The starting design was an 86-residue minibinder that lay against human apolipoprotein D using mainly its first and third helices. All structures and binding outcomes described here came from computer predictions, and none was measured.

Target sequence: QAFHLGKCPNPPVQENFDVNKYLGRWYEIEKIPTTFENGRCIQANYSLMENGKIKVLNQELRADGTVNQIEGEATPVNLTEPAKLEVKFSWFMPSAPYWILATDYENYALVYSCTCIIQLFHVDFAWILARNPNLPPETVDSLKNILTSNNIDVKKMTVTDQVNCPKLS

Starting binder: NNGKRKLTPREDYEIEMKIFGVLEEIYAIMYAAMERGEPPSRKEERKMLRKIEELRRLMNKLNLTPEIERAAERLLDFLERVARAR

Computed backbone of the complex, before any changes:
């Protein structure tokens, strides 16, 4: 996790975001981690539900070969900002922001989440996602430049192990 | 109620950094519980409640505005509810 002094930054999000093109599988390439957990083959699947919400299925492969997964639901914060969503994974935690900062739908996505704490601190997360379990280094660097240009610290970002990963769902 | 000594900027910063560290520990427990799909375990609850009390003591040393003081009270209540969610 990445705690910082001050309020959350407000980076611009993907223009004209189309959630229908965003659905399907995304592999995690790099992230600002929540813990030191090192699950492999971390991947997300997004699908449209009958009620109009988005089903979120996050999966990872543990070292012992078992699959760990968590389900959640994503909804837009409002109709005029389709790239700003919130995701709820558990009944005992509030929804978390899920902002798509940039995506070409077919290769990469950059996702940011920030929560302000008592107007003095913030905790943020970021994910670099890809449709394939790899992404060209120059693309990764370009996405990180979006983060740093918006005062989002990338120094704690870690690379996710995607070597020989199966589709988990 | 204001028996508090005025803090130097250095003293204020040092207390804020301790608050920061305690918050990191509490949130790490909460996010780990969320990733497992279960509320905090009994061991995690005990640790969170101890850290929440430490957080309260540290916040009481600061001269917070009424707005931030209310936000801090809401935060402490929220953290306690999560700790006791089982």
């Amino acid at each position: 996790q990445a705690f910082h002094l001050g309020k959350c930054p407000n980076p611009p999000v993907q223009e004209n975001f189309d959630v229908n093109k965003y659905l399907g599988r995304w592999y995690e390439i790099e992230k600002i981690p929540t813990t030191f957990e090192n699950g492999r083959c971390i991947q997300a699947n997004y699908s449209l539900m009958e009620n109009g919400k988005i089903k979120v299925l996050n999966q990872e492969l543990r070292a012992d070969g078992t699959v760990n997964q968590i389900e959640g639901e994503a909804t837009p914060v409002n109709l005029t900002e389709p790239a700003k969503l919130e995701v709820k994974f558990s009944w005992f935690m509030p929804s978390a922001p899920y902002w798509i900062l940039a995506t070409d739908y077919e290769n990469y996505a950059l996702v940011y989440s920030c929560t302000c704490i008592i107007q003095l601190f913030h905790v943020d997360f970021a994910w670099i996602l890809a449709r394939n379990p790899n992404l060209p280094p120059e693309t990764v660097d370009s996405l990180k430049n979006i983060l740093t240009s918006n005062n989002i610290d990338v120094k704690k970002m870690t690379v996710t192990d995607q070597v020989n990963c199966p589709k988990l769902s | 109620n204001n028996g508090k000594r005025k803090l130097t900027p250095r003293e204020d910063y040092e207390i804020e950094m301790k608050i920061f560290g305690v918050l990191e520990e509490i949130y790490a427990i909460m996010y780990a519980a969320m990733e497992r799909g279960e509320p905090p375990s009994r061991k995690e609850e005990r640790k969170m409640l101890r850290k929440i009390e430490e957080l309260r003591r540290l916040m009481n040393k600061l001269n917070l505005t009424p707005e931030i003081e209310r936000a801090a009270e809401r935060l402490l209540d929220f953290l306690e509810r999560v700790a006791r969610a089982r």

Helix 1 supplied most of the interface. At one end, binder residues M17, I19, F20, L23, E24 and Y27 covered a hydrophobic patch built around the target's F3, L5, I117 and F121. Further along, the binder's M30, Y31, A33 and M34 met a second patch, made of target F89, F92, M93 and F125. Helix 3 set A71 and L75 against the target's I117–I118 stretch and F78 and V82 against its M93–P94 stretch. Polar contacts included hydrogen bonds from binder E35 to target T34 and from binder E67 to target Q119. Each mutant was built on and compared with the current lead, initially this design.

The first swap, Y to F at position 31, ranked worse. In helix 1, Y31 had rested on target M93 and F125. Without the hydroxyl, the ring kept F125 but traded M93 for target Q1 and F36. Binder E35 also lost its hydrogen bond to target T34 and came near the like-charged target E60, so the cost may have been spread over the neighborhood.

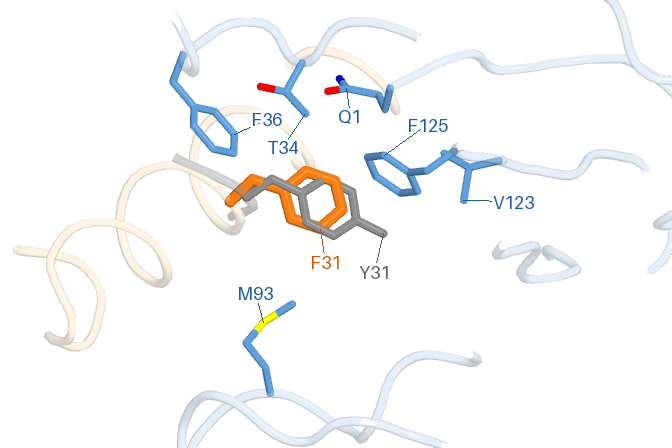
Y to F at position 31 near target Q1, F36, M93 and F125, with the old side chain in gray, the new one in orange and target residues in blue. These views use one predicted model apiece and draw its polar contacts as dashes; a bond that most other predictions lack is treated as absent in the text.

Changing E to R at position 24 was predicted to weaken binding. Both side chains lay against target F3, but the arginine version lacked the backbone hydrogen bond to target Q1. Elsewhere on helix 1, L23 came off target F3 and Y31 off target F125, which suggested that reversing the charge had disturbed how the helix sat.

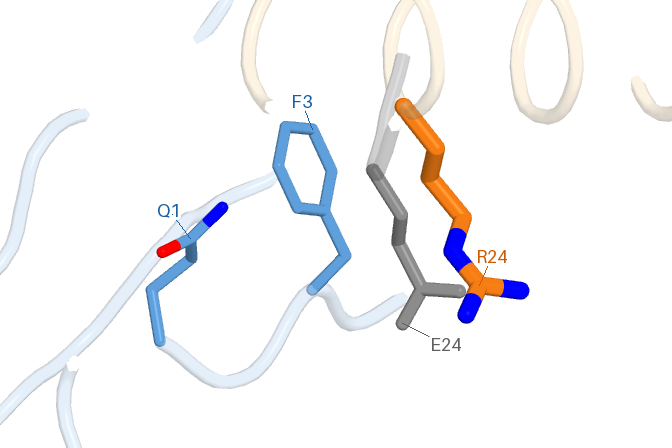
E to R at position 24, beside target Q1 and F3.

A double mutant, E to V at position 24 with A to M at position 33, ranked far worse. Before the swaps, E24 had contacted target Q1 and F3, and A33 had fitted against target F92. The mutant could not be placed reliably on the target, so there were no new contacts to interpret, and neither swap could be blamed alone.

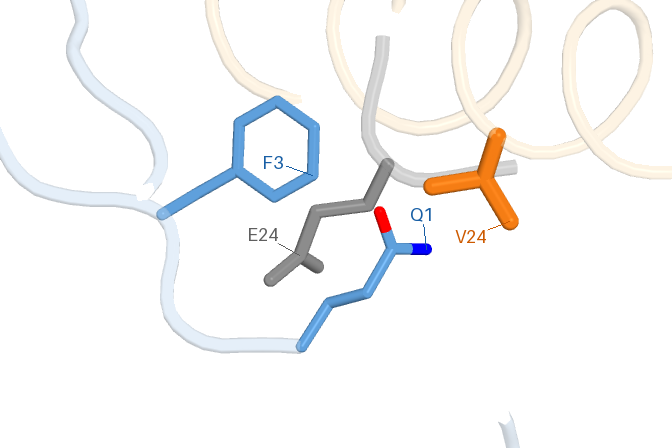
E to V at position 24, with target Q1 and F3.

On helix 3, A to I at position 71 gave a predicted loss. Alanine had touched target I118, and isoleucine reached target Q119 as well. However, binder E67 lost its hydrogen bond to that glutamine, and binder L75 lost target I118. Isoleucine branches right next to the backbone, a shape that may have fitted poorly in this stretch of helix.

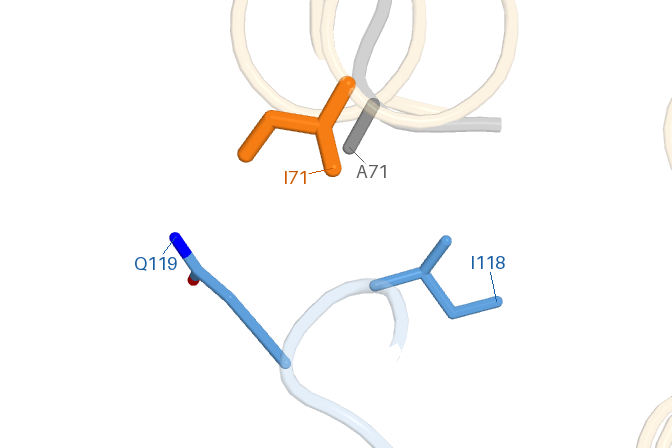
A to I at position 71, next to target I118 and Q119.

The mutant with I to Y at position 68 was inferior by the score. One turn earlier on helix 3, I68 had only grazed target I118 and Q119. Tyrosine settled against Q119, while the hydrogen bond from binder E67 to that residue disappeared. The ring may have displaced a polar interaction worth more than the packing it added.

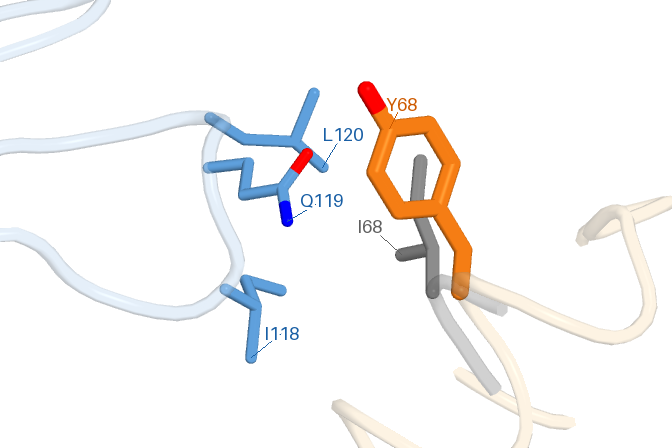
I to Y at position 68, with target I118, Q119 and L120.

Back on helix 1, L to Y at position 23 ranked worse. Tyrosine kept leucine's contacts with target F3 and F121 and added target I117. Its binder neighbor Y27, though, lost both F3 and I117 on the target. The larger ring apparently competed for surface that the binder already covered.

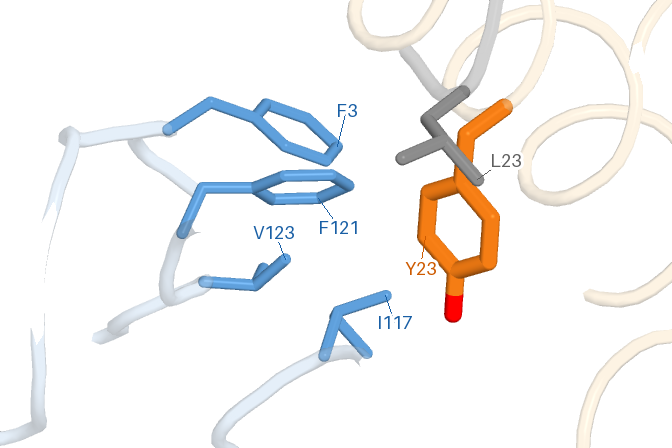
L to Y at position 23, among target F3, I117, F121 and V123.

Swapping E to R at position 38 produced a slight predicted gain. This residue sat in the loop after helix 1 and only brushed target F92 with either side chain. A longer-range charge effect was possible, but the contacts did not explain the result. The R38 mutant became the current lead.

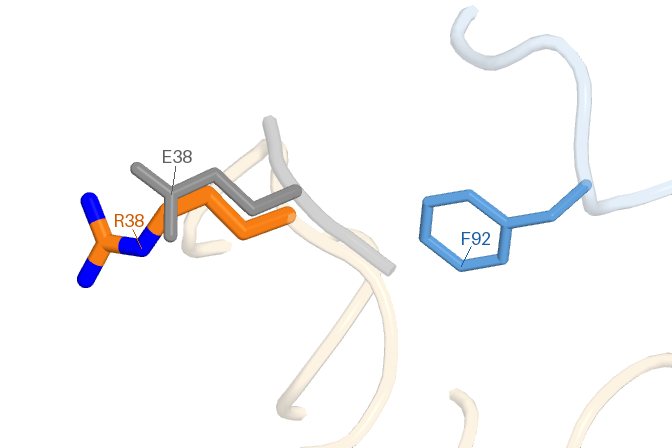
E to R at position 38, near target F92.

On that background, F to V at position 20 ranked far better. The helix 1 phenylalanine had spread across target F3, H4, L5 and F121, whereas valine touched just F3 and F121. Meanwhile binder Y13 reached target L5 and binder A72 reached target I118, although A85 left target F92. One reading is that the bulky ring had kept the surrounding surfaces from settling together, and that a smaller hydrophobic group relieved this. The current lead now carried V20 and R38.

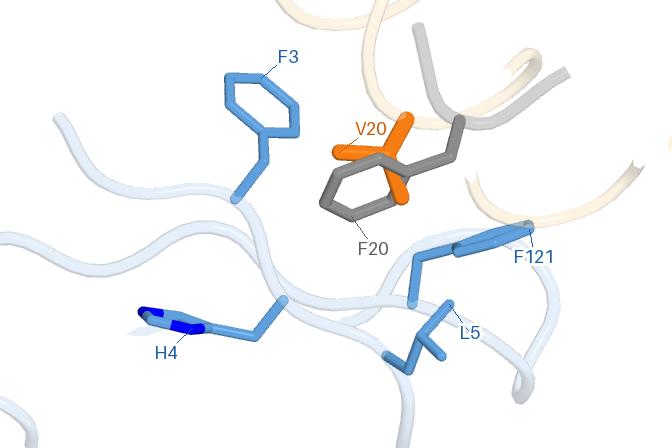
F to V at position 20, with target F3, H4, L5 and F121.

With A to Q at position 71, the ranking was essentially unchanged. Glutamine kept the contact with target I118 and added target Q119, while binder A72 slipped off I118. The site evidently had room for a longer, flexible side chain, but with no predicted benefit the current lead kept alanine.

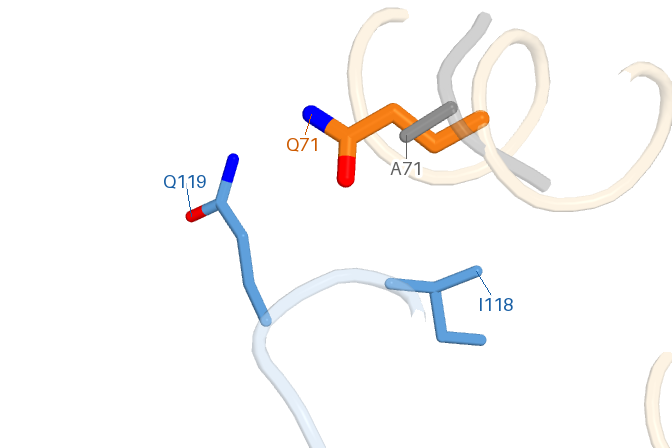
A to Q at position 71, beside target I118 and Q119.

L to Y at position 23, this time alongside V20 and R38, was predicted to weaken binding. Leucine already reached target F3, I117 and F121 in this lead, so tyrosine brought no new partner. Binder Y27 again lost target I117, and binder I19 moved from target F121 to L120. Shrinking position 20 had apparently not made a ring welcome one turn away.

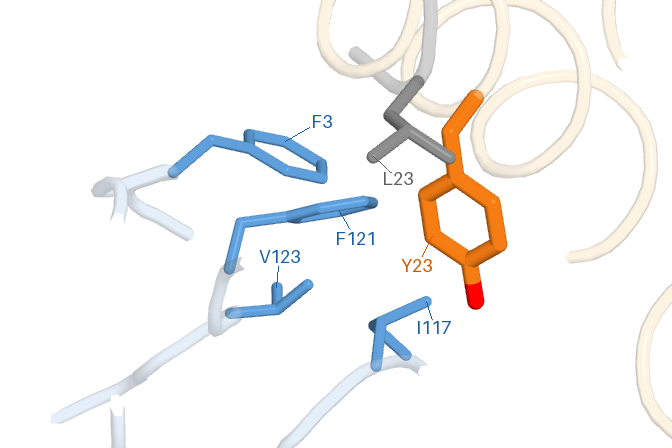
L to Y at position 23, with target F3, I117, F121 and V123.

Replacing A with V at position 71 ranked worse. Valine met target I118 just as alanine had, but binder A72 lost that residue and binder L75 lost target I117. Since valine and isoleucine both fared badly while glutamine was tolerated, branching at the beta carbon looked a likelier problem than size. Such branching puts rigid bulk near the backbone and is generally less favorable in a helix.

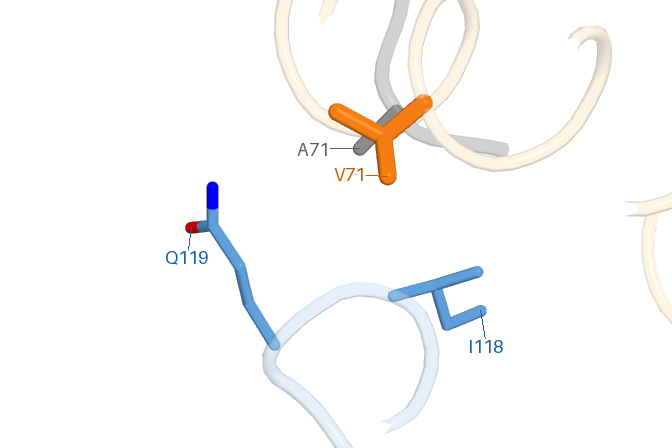
A to V at position 71, next to target I118 and Q119.

Combining E to M at position 24 with R to V at position 38 led to a predicted loss. In the current lead E24 rested on target F3, and methionine added target Q1. Valine in the loop stayed at the fringe of target F92, as arginine had. Binder V20 lost target F3 and binder V82 lost target M93, but this mutant could not separate the effects of the two swaps.

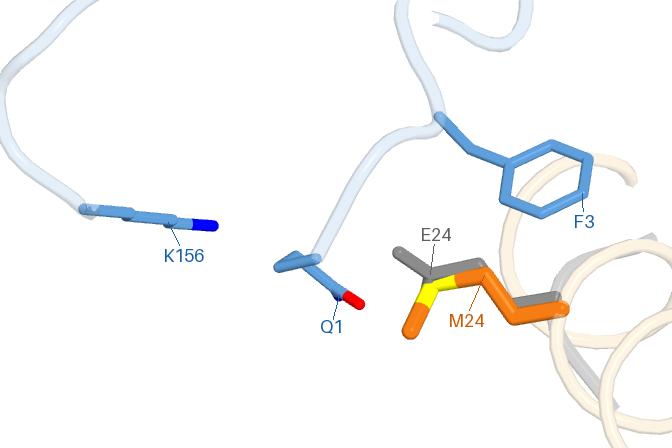
E to M at position 24, with target Q1, F3 and K156.

The swap of I to K at position 19 was far inferior by the score. Lysine still lay against target F121, as isoleucine had, but the nearby part of helix 1 loosened: Y13 and M17 both left target L5, and V20 left target F3. Placing a charge against a hydrophobic surface tends to strip it of water without compensation, which may explain the size of the drop.

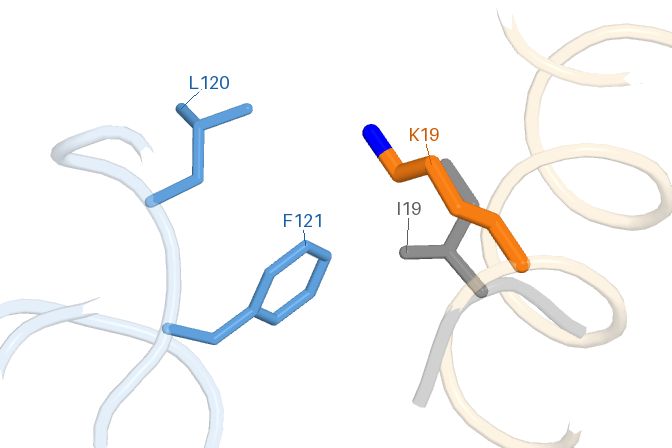
I to K at position 19, near target L120 and F121.

Made alone, E to M at position 24 ranked worse. Methionine preserved the contact with target F3, while further along the helix binder E35 came close to the like-charged target E37. This swap was therefore unfavorable even with R38 in place, and having an aromatic neighbor did not mean that the position preferred a hydrophobic side chain.

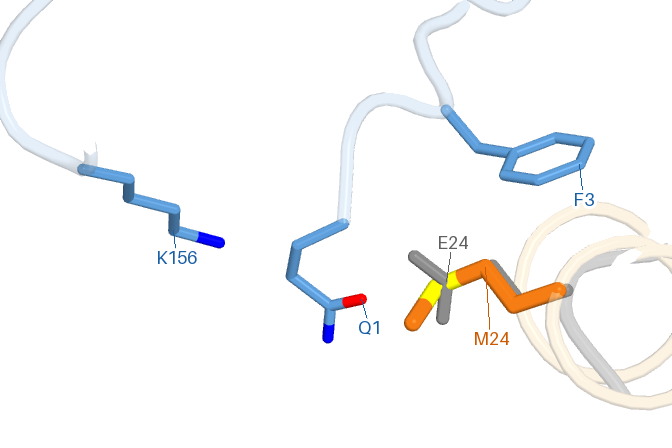
E to M at position 24, beside target Q1, F3 and K156.

Going from L to A at position 23 caused a large predicted loss. Leucine had bridged target F3, I117 and F121, and alanine reached only F121. Binder I19 also lost target F121, and on helix 3, I68 and A72 lost target L120 and I118 respectively. Together with the tyrosine mutants, this suggested a space that needed filling by something about the size of leucine.

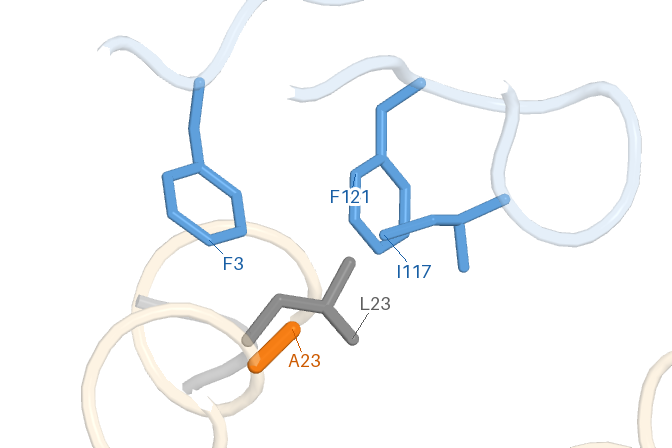
L to A at position 23, among target F3, I117 and F121.

A mutant pairing P to I at position 39 with F to Y at position 78 was predicted to weaken binding. In the loop, isoleucine kept proline's contacts with target W91 and F92. On helix 3, tyrosine stayed on target P94 and added a hydrogen bond to the backbone of target F92. Against that, binder A72, L75 and V82 lost target I118, I117 and M93 respectively. Either a less rigid loop or the added hydroxyl could have shifted the helix, but neither swap was tried alone.

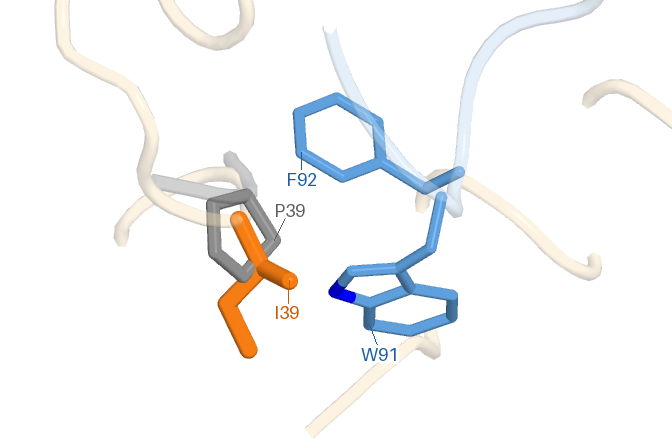
P to I at position 39, with target W91 and F92.

E to R at position 24, now made on the lead carrying V20 and R38, ranked worse. Arginine kept target F3, and the position gained a backbone hydrogen bond to target Q1. However, its positive charge sat near target K156, and binder V20 lost target F3. Arginine had now fallen behind both with and without that hydrogen bond. A preference for negative charge here would fit better, and would also cover the methionine result.

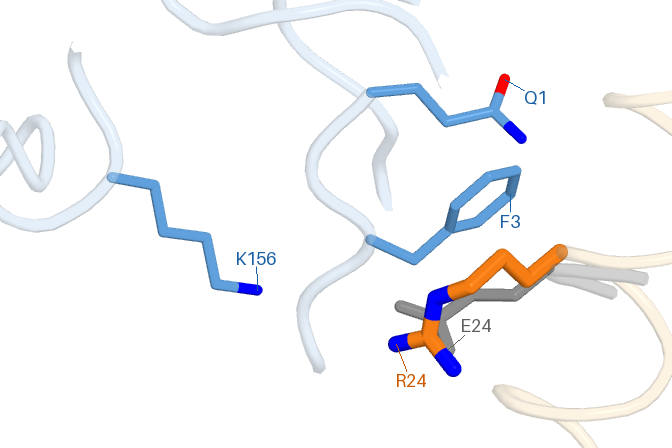
E to R at position 24, near target Q1, F3 and K156.

Changing V to I at position 20 left the ranking about level, and valine stayed. Isoleucine added target H4 and L5 to valine's F3 and F121, while binder M17 gave up target L5. Its partners were the very ones phenylalanine had touched, so the trouble with phenylalanine had probably been its bulk or shape.

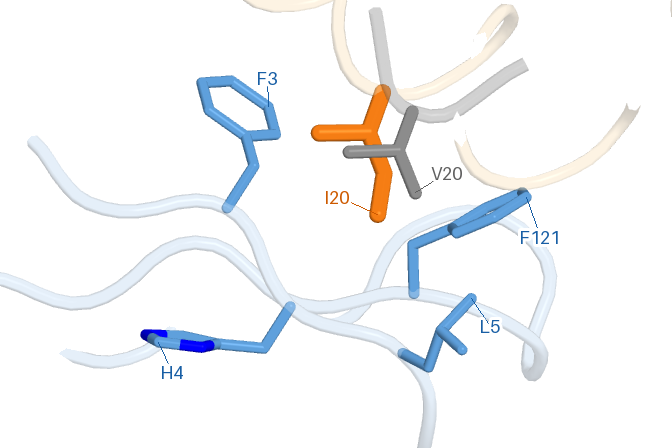
V to I at position 20, with target F3, H4, L5 and F121.

Together, E to K at position 16 and E to G at position 35 were predicted to strengthen binding. Both sites were on helix 1. K16 lay against target F121, as glutamate had. Position 35 stayed peripheral, skimming target T34, T35 and I70 before and target F36, N68 and I70 afterward. Nearby, binder A28 gained a backbone hydrogen bond to target T35 and binder M34 reached target F36, although L23 lost target I117 and A72 lost target I118. Binder E35 had approached acidic target residues in several mutants, so removing it may have eased repulsion and let the helix settle against the target loop. Neither swap was isolated, and both were carried forward.

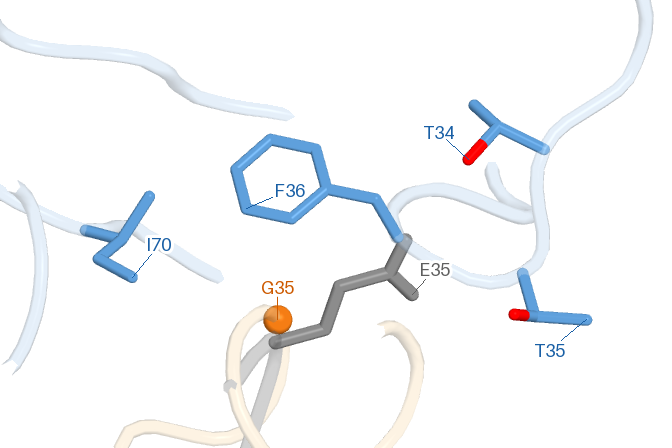
E to G at position 35, with target T34, T35, F36 and I70.

That mutant was the best design overall. With K16, V20, G35 and R38, it ranked far better than the start, and its interface was predicted with confidence.

Final binder: NNGKRKLTPREDYEIKMKIVGVLEEIYAIMYAAMGRGRPPSRKEERKMLRKIEELRRLMNKLNLTPEIERAAERLLDFLERVARAR

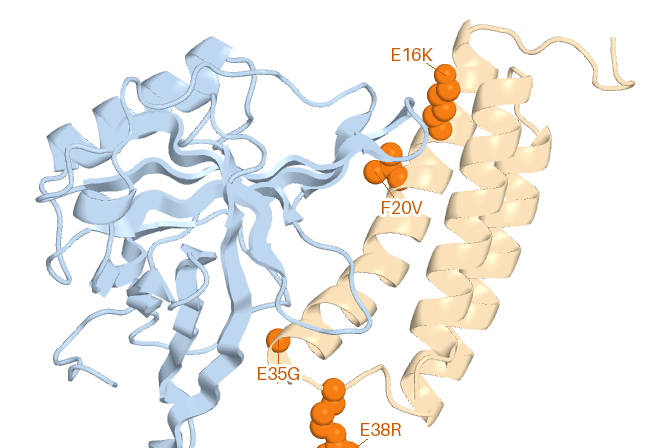
The whole final complex, with the target in pale blue, the binder in pale orange and the side chains that differ from the start as orange spheres.

Against this target, the predictions favored a largely hydrophobic two-helix face with closely matched side-chain sizes. The target's F3 and F121 were best served by aliphatic binder residues: isoleucine at 19, valine or isoleucine at 20, and leucine at 23. Around them, binder Y13 and M17 covered target L5, and binder Y27 spanned target F3 and I117. The target patch around F92 and M93 was covered by binder M30, Y31, A33, M34, P39, F78, V82 and A85, with tyrosine preferred to phenylalanine at 31. Along the target's I117–L120 stretch, the favored binder kept E67, I68 and L75, with alanine or glutamine at 71. Glutamate was the best residue tried at 24, arginine had a slight edge over glutamate at 38, and K16 and G35 were favored as a pair.

The predictions argued against lysine at 19, phenylalanine at 20, alanine or tyrosine at 23, arginine or methionine at 24, tyrosine at 68 and beta-branched residues at 71. More generally, they tended to disfavor a larger side chain that gained contacts of its own while costing its neighbors theirs.